Nanobody variants against an olive Membrin-11-like protein

The surface covered by the nanobody was a mostly helical patch of Membrin-11-like from Olea europaea subsp. europaea, where leucines lay among charged and polar side chains beside a glycine-rich N-terminal loop.

Target sequence: MATGGGGNLSELYSNSKRLLLKTRDALERLERLEYKSSSVSSSLSTSNGVVSGTSDDPSIVIRRDIIQIQSLCSDMDRLWRSIAAKSQRDLWKIKVKQVAEEVDSLKASLDKYVSRHQ

Starting nanobody sequence: QVQLVESGGGLVQAGGSLRLSCAASGRTSDILGMGWFRQAQGKEREFVATILISLDTAYYTNSVKGRFTISRDDATNTVYLQMNSLKPEDTAIYYCAATVVLSVMNSYKPSAYNYWGQGTQVTVSS

Folding the sequences together gives this model.
Amino acid sequence: MATGGGGNLSELYSNSKRLLLKTRDALERLERLEYKSSSVSSSLSTSNGVVSGTSDDPSIVIRRDIIQIQSLCSDMDRLWRSIAAKSQRDLWKIKVKQVAEEVDSLKASLDKYVSRHQ
Amino acid sequence: QVQLVESGGGLVQAGGSLRLSCAASGRTSDILGMGWFRQAQGKEREFVATILISLDTAYYTNSVKGRFTISRDDATNTVYLQMNSLKPEDTAIYYCAATVVLSVMNSYKPSAYNYWGQGTQVTVSS
């Protein structure tokens, strides 16, 4: 058993929300660049915009972070079930479920982005 | 495959400092956790510190808090362990470890890590 380090439910939740925000911001930035490329292509009419495929492709980082959020959710799932007080257990169940739904939404958005650029 | 190469071990007097480095190479884009374990002679490998790469959040075993600091250079995929105020009981082989997904609750277990370095000896004389 670890004698130090974070792992309590509140800390895991805070970290999951921080990573969700970071990931959402990165995905929005990625989608903004797509919009700019499409707009430029429309303006040039005869030149196709080059699909961004640079060495700094952020989609890899976004997917990695989504996977980490899913791991945090799994940890939180194990913790809230062991809470003795029913009202606290019910509260945390809802909070963890909301994180899981947010990460599923981000994953779906990333999957659509990746599909559009294949 | 990920390869981990430790460096920076050696002999130091009690109260002294050492800085360990672990350079990761290969397919490193999948790595979400990197950390350090140590094994003293006749003992089992024990957790020292790990870092959650996505947030740069560090976790430590209690006996090293305040003395050791784990950090990461994102550009070089290198993790460092700054060890200050070293004690003879810190003497051990120090191993770098990496995992594709870090379970924070299980981060103290060697079985949570997919890749391991060959180790570097740290010896603290009294």
């Amino acid at each position: 058993m670890a004698t130090g380090g974070g792992g309590n439910l509140s800390e895991l939740y805070s970290n999951s929300k921080r990573l969700l925000l970071k990931t959402r911001d990165a995905l929005e930035r990625l989608e903004r660049l797509e919009y700019k490329s499409s707009s430029v292509s429309s303006s040039l009419s005869t030149s196709n915009g080059v699909v961004s495929g640079t060495s700094d492709d952020p989609s890899i980082v976004i997917r990695r972070d989504i996977i980490q959020i899913q791991s945090l959710c799994s940890d939180m799932d194990r913790l809230w079930r062991s809470i003795a007080a029913k009202s606290q257990r019910d509260l945390w169940k809802i909070k963890v479920k909301q994180v899981a739904e947010e990460v599923d939404s981000l994953k779906a958005s990333l999957d659509k982005y990746v599909s559009r650029h294949q | 495959q990920v390869q981990l190469v430790e460096s920076g071990g050696g002999l130091v007097q009690a109260g002294g400092s050492l800085r360990l480095s672990c350079a990761a190479s290969g397919r490193t884009s999948d790595i979400l956790g990197m950390g350090w374990f140590r094994q003293a002679q006749g003992k089992e490998r024990e957790f020292v510190a790990t870092i959650l790469i996505s947030l740069d959040t560090a976790y430590y075993t209690n006996s090293v808090k305040g003395r050791f600091t784990i950090s990461r250079d994102d550009a070089t995929n290198t993790v460092y362990l700054q060890m200050n105020s070293l004690k003879p009981e810190d003497t051990a082989i120090y191993y770098c470890a990496a995992t594709v997904v870090l379970s924070v609750m299980n981060s103290y277990k060697p079985s949570a890590y997919n890749y391991w370095g060959q180790g570097t000896q740290v010896t603290v004389s009294s």

All structures and binding effects described here came from computation rather than experiment. Residues were numbered sequentially along each chain, not by an antibody scheme. Each variant was made from the incumbent, the best design up to that point, and compared with it.

The L55->F variant was predicted to bind the target worse. In CDR2 of the starting design, L55 rested against target N15, R18 and L19. With phenylalanine there, the complex could not be modelled reliably, so no new contacts could be read. The rigid ring may have fitted poorly in a space that suited a branched leucine. L55 stayed.

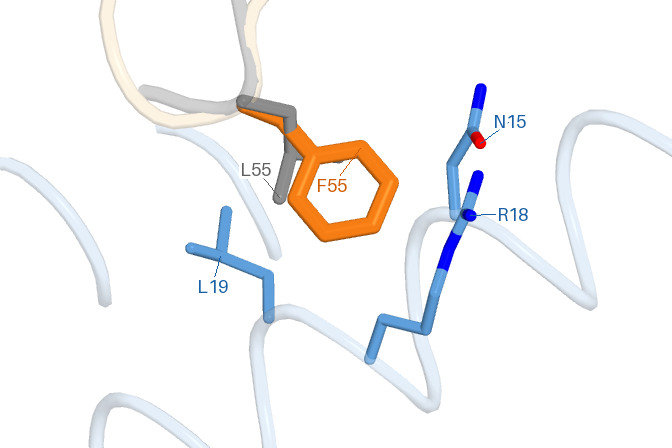
L55->F beside target N15, R18 and L19, with the old side chain gray, the new one orange and target residues blue. Each close-up shows one of several predicted models, with close polar atoms joined by dashes; the text follows the consensus of the predictions, so the two can differ.

L52->Y seemed to diminish predicted affinity. L52, also in CDR2, had lain against target Q68, whereas the tyrosine variant gave no dependable binding arrangement. Crowding by the longer, hydroxyl-tipped ring was plausible, though no contacts were available to confirm it. The starting design remained the incumbent.

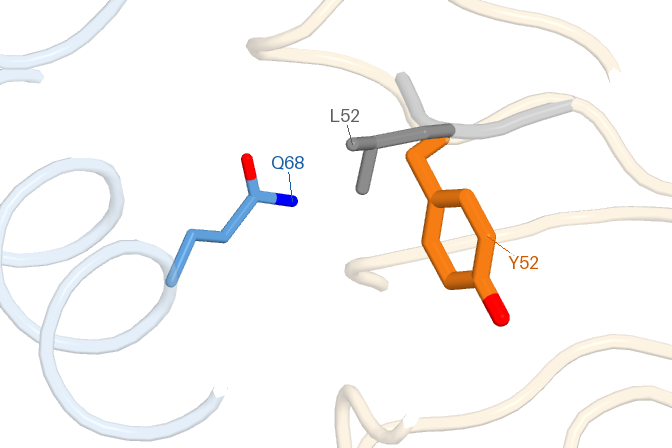
L52->Y beside target Q68.

For the N106->E variant, computed affinity rose relative to the incumbent. N106 in CDR3 had only grazed target R78, but glutamate settled against that arginine and formed a salt bridge with it. The added reach and complementary charge probably outweighed the loss of a hydrogen bond between binder Y59 and target N15. The change was carried forward.

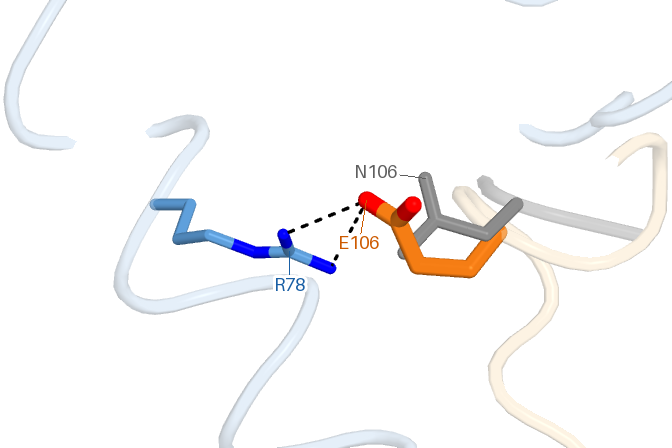
N106->E beside target R78.

As for Y108->V, the nanobody ended up binding worse in the model. Y108 in CDR3 had brushed target M1 and A2, and valine made similarly faint contact with M1 and T3. Elsewhere, binder L52 lost its packing against target Q68. The cost may therefore have been indirect, with the aromatic ring normally helping to support the binding loops. Tyrosine was kept.

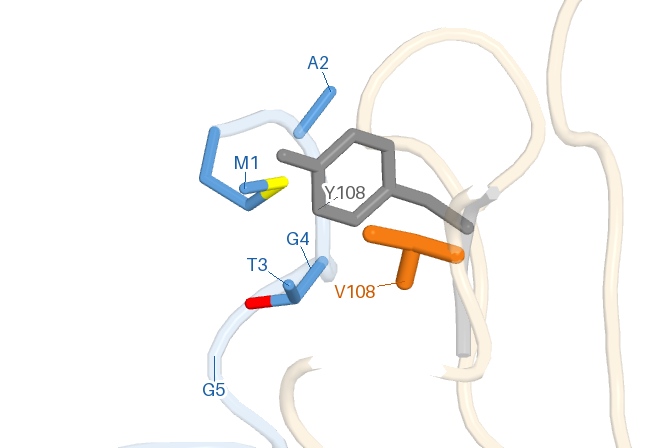
Y108->V with target residues M1 through G5.

What Y108->W produced was essentially unaltered predicted binding. Tryptophan gave up the tyrosine's light touch on the target's N-terminus and made no lasting contact of its own, while binder Y59 regained its hydrogen bond to target N15. Taken with the valine result, this suggested that a large aromatic side chain mattered more here than direct contact. The incumbent was unchanged.

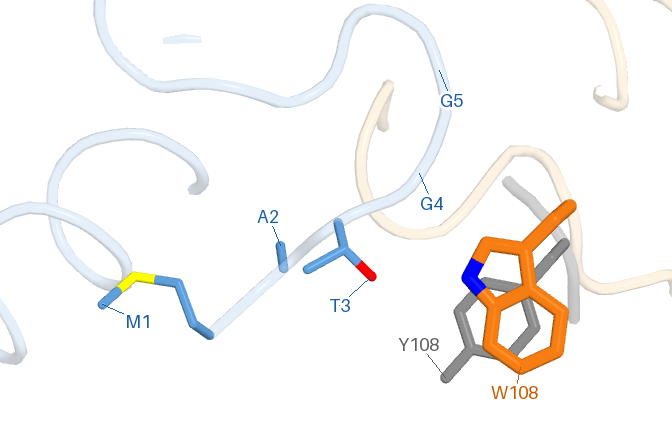
Y108->W with target residues M1 through G5.

The M105->L variant was predicted to bind the target better. In the incumbent, this CDR3 methionine lay against target D75 and L79, with a backbone hydrogen bond to D75. Leucine preserved those interactions and also packed against target R78, the partner of binder E106. Its compact, branched shape probably fitted the nonpolar stem of the arginine well, and it had less flexibility to lose on binding. L105 joined E106 in the incumbent.

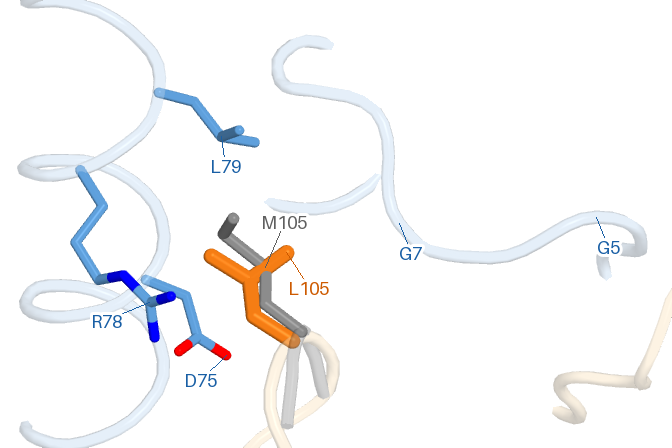
M105->L among target G5, G7, D75, R78 and L79.

S103->L seemed to diminish modelled affinity sharply. S103 in CDR3 had formed a hydrogen bond with target D75, and leucine could only press against that aspartate. Covering a carboxylate with hydrocarbon while removing its polar partner is generally costly, and that was the likely explanation here. New packing between binder L105 and target G7 did not compensate, and serine stayed.

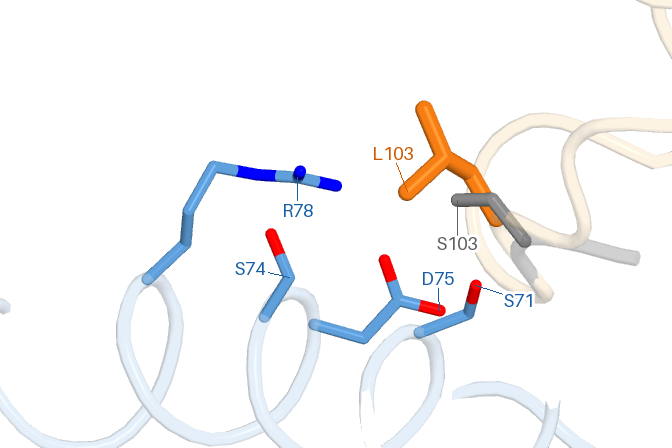
S103->L among target S71, S74, D75 and R78.

For the V104->P variant, predicted affinity fell. V104 in CDR3 had set its side chain against target L12 and hydrogen-bonded through its backbone to target D75. Proline packed more widely, against target G6, L12 and L72, and binder Y59 gained contact with target G5, but the bond to D75 disappeared. Proline has no backbone amide hydrogen to donate, and that bond was apparently worth more than the extra packing. Valine was retained.

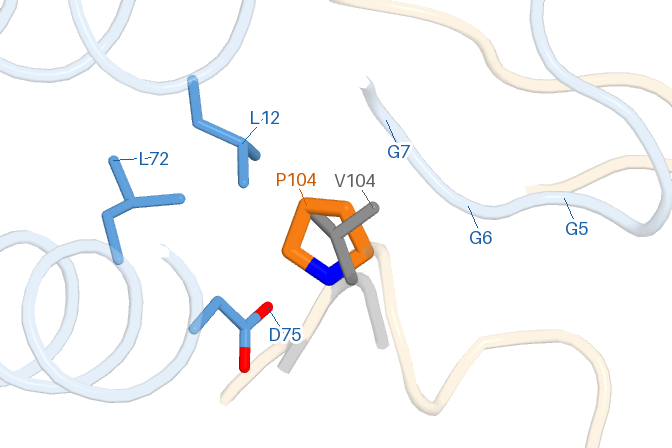
V104->P among target G5, G6, G7, L12, L72 and D75.

As for L105->R, the nanobody ended up with far worse computed binding. Arginine still lay against target D75 and L79, but it lacked the leucine's backbone hydrogen bond to D75 and its contact with target R78. The salt bridge from binder E106 to R78 also broke. A positive charge placed next to the target's own arginine probably disrupted the whole cluster. The change was discarded.

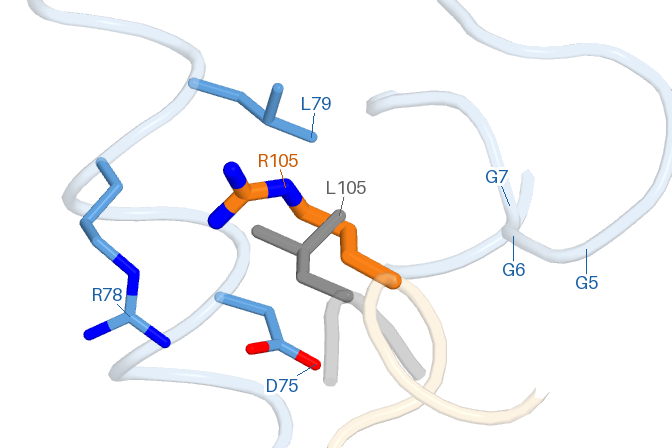
L105->R among target G5, G6, G7, D75, R78 and L79.

What E106->G produced was weaker predicted binding. Glycine made no persistent contact with the target, so the salt bridge to target R78 was gone, and binder L105 stopped packing against that arginine too. This agreed with the earlier gain over asparagine and suggested that glutamate also held R78 where the leucine could reach it. E106 remained.

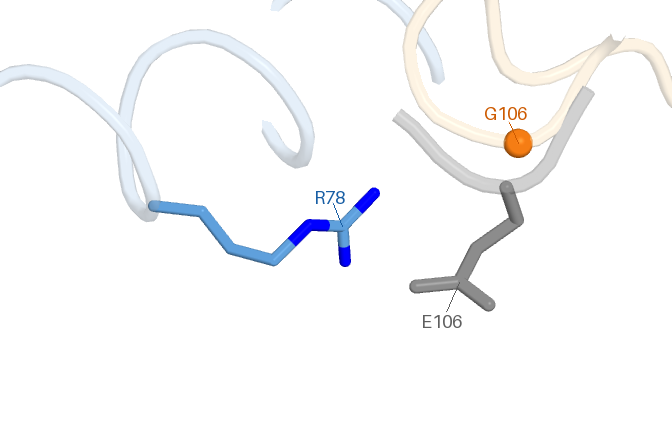
E106->G beside target R78.

The L55->W variant was predicted to bind the target far worse. Tryptophan kept the leucine's contact with target L19 but exchanged N15 and R18 for target Q68 and L72. Over in CDR3, binder L105 lost its backbone hydrogen bond to target D75. Since phenylalanine had also fared poorly, the site appeared unable to take an aromatic ring without disturbing the wider interface. Leucine was again kept.

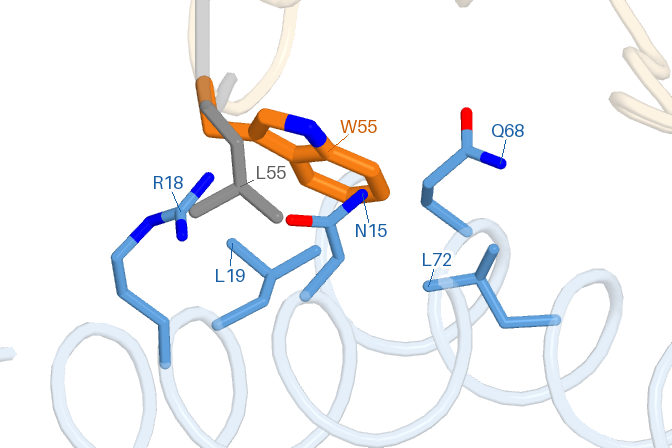
L55->W among target N15, R18, L19, Q68 and L72.

L105->F seemed to diminish computed affinity greatly. Like leucine, phenylalanine touched target D75, R78 and L79, but the backbone hydrogen bond to D75 was lost and the nanobody shifted on the target. The ring probably needed more room than methionine or leucine, so being hydrophobic was not sufficient at this position. The incumbent stood.

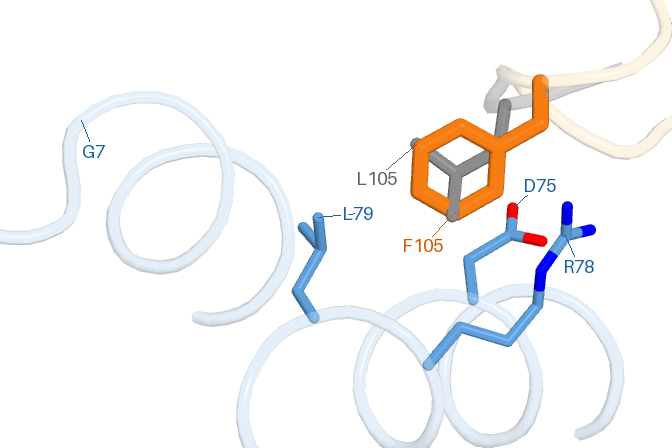
L105->F among target G7, D75, R78 and L79.

For the L102->F variant, predicted affinity rose. This CDR3 position made backbone hydrogen bonds to target Q68 and S71 both before and after the change, so the contacts did not explain the gain. The larger side chain may have steadied the loop in its bound shape, but that remained conjecture. F102 was carried forward with L105 and E106.

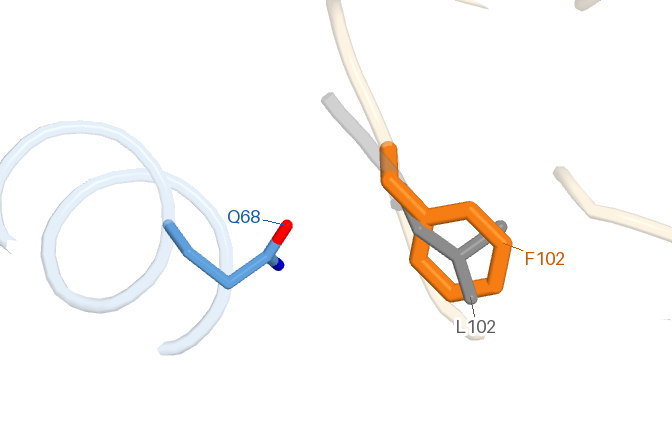
L102->F beside target Q68.

As for I53->V, the nanobody ended up binding about as well as before in the model. Isoleucine and valine both only skimmed target R64 from CDR2, so shortening the side chain presumably removed little that the interface used. The incumbent kept I53.

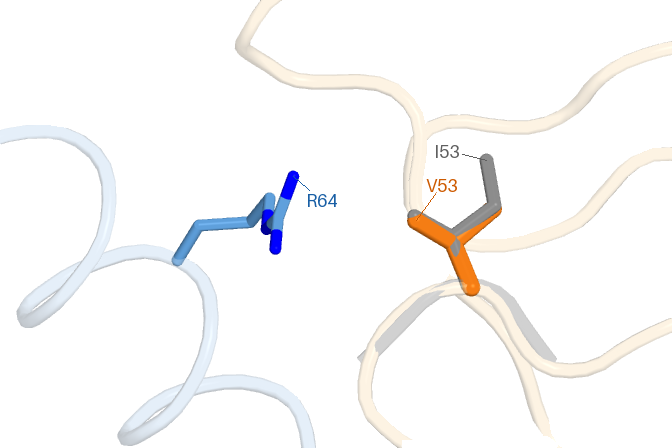
I53->V beside target R64.

What S107->A produced was much the same predicted binding. Neither serine nor alanine held a stable contact with the target from this CDR3 position. Its hydroxyl appeared dispensable, in contrast to that of binder S103, which had a partner across the interface. The change was not adopted.

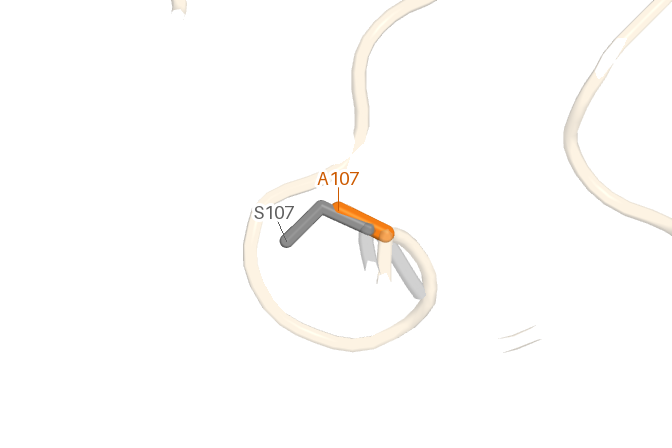
S107->A, with no target residue near enough to be drawn.

The best design overall was L102->F + M105->L + N106->E. It was predicted to bind far better than the starting nanobody, and its interface was modelled with confidence.

Final nanobody sequence: QVQLVESGGGLVQAGGSLRLSCAASGRTSDILGMGWFRQAQGKEREFVATILISLDTAYYTNSVKGRFTISRDDATNTVYLQMNSLKPEDTAIYYCAATVVFSVLESYKPSAYNYWGQGTQVTVSS

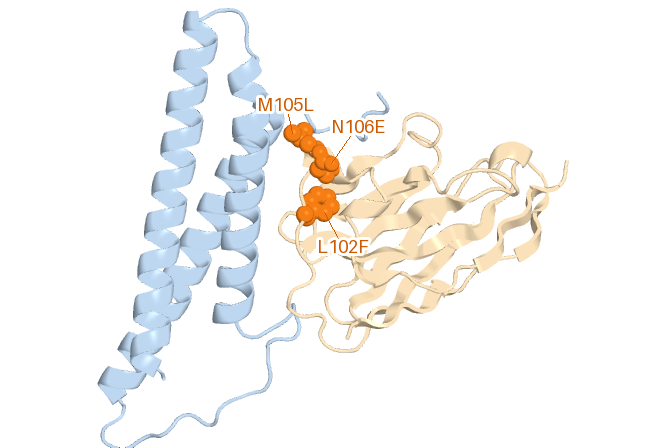
The whole final complex, with the target pale blue, the binder pale orange and the side chains that differ from the start as orange spheres.

Taken together, the predictions favored a binder whose CDR3 met target D75 with hydrogen bonds and target R78 with a negative charge. That meant a small polar serine at binder position 103, a valine at 104 that covered target L12 while keeping its backbone amide available to D75, and a glutamate at 106 for the salt bridge. Leucine was the best residue tried at 105. In the final model it lay against target G7, D75, R78 and L79, although its earlier backbone hydrogen bond was no longer seen. Phenylalanine was preferred to leucine at 102, where the backbone engaged target Q68 and S71.

In CDR2, the predictions favored leucine at 52 against target Q68, and leucine at 55 against target N15, R18 and L19. Binder S54 hydrogen-bonded to target K22 and D65, binder L32 rested on target R64, and binder Y59 lay on target G5 and G6, but these positions were never varied, so their preferences remained unknown. Binder positions 53 and 107 tolerated the conservative changes tried, and 108 did better with an aromatic residue than with valine.

The changes to avoid, according to the models, were aromatic rings at binder positions 52, 55 and 105, a positive charge at 105, loss of the acid at 106, and any exchange of hydrogen bonding to target D75 for extra packing at 103 or 104.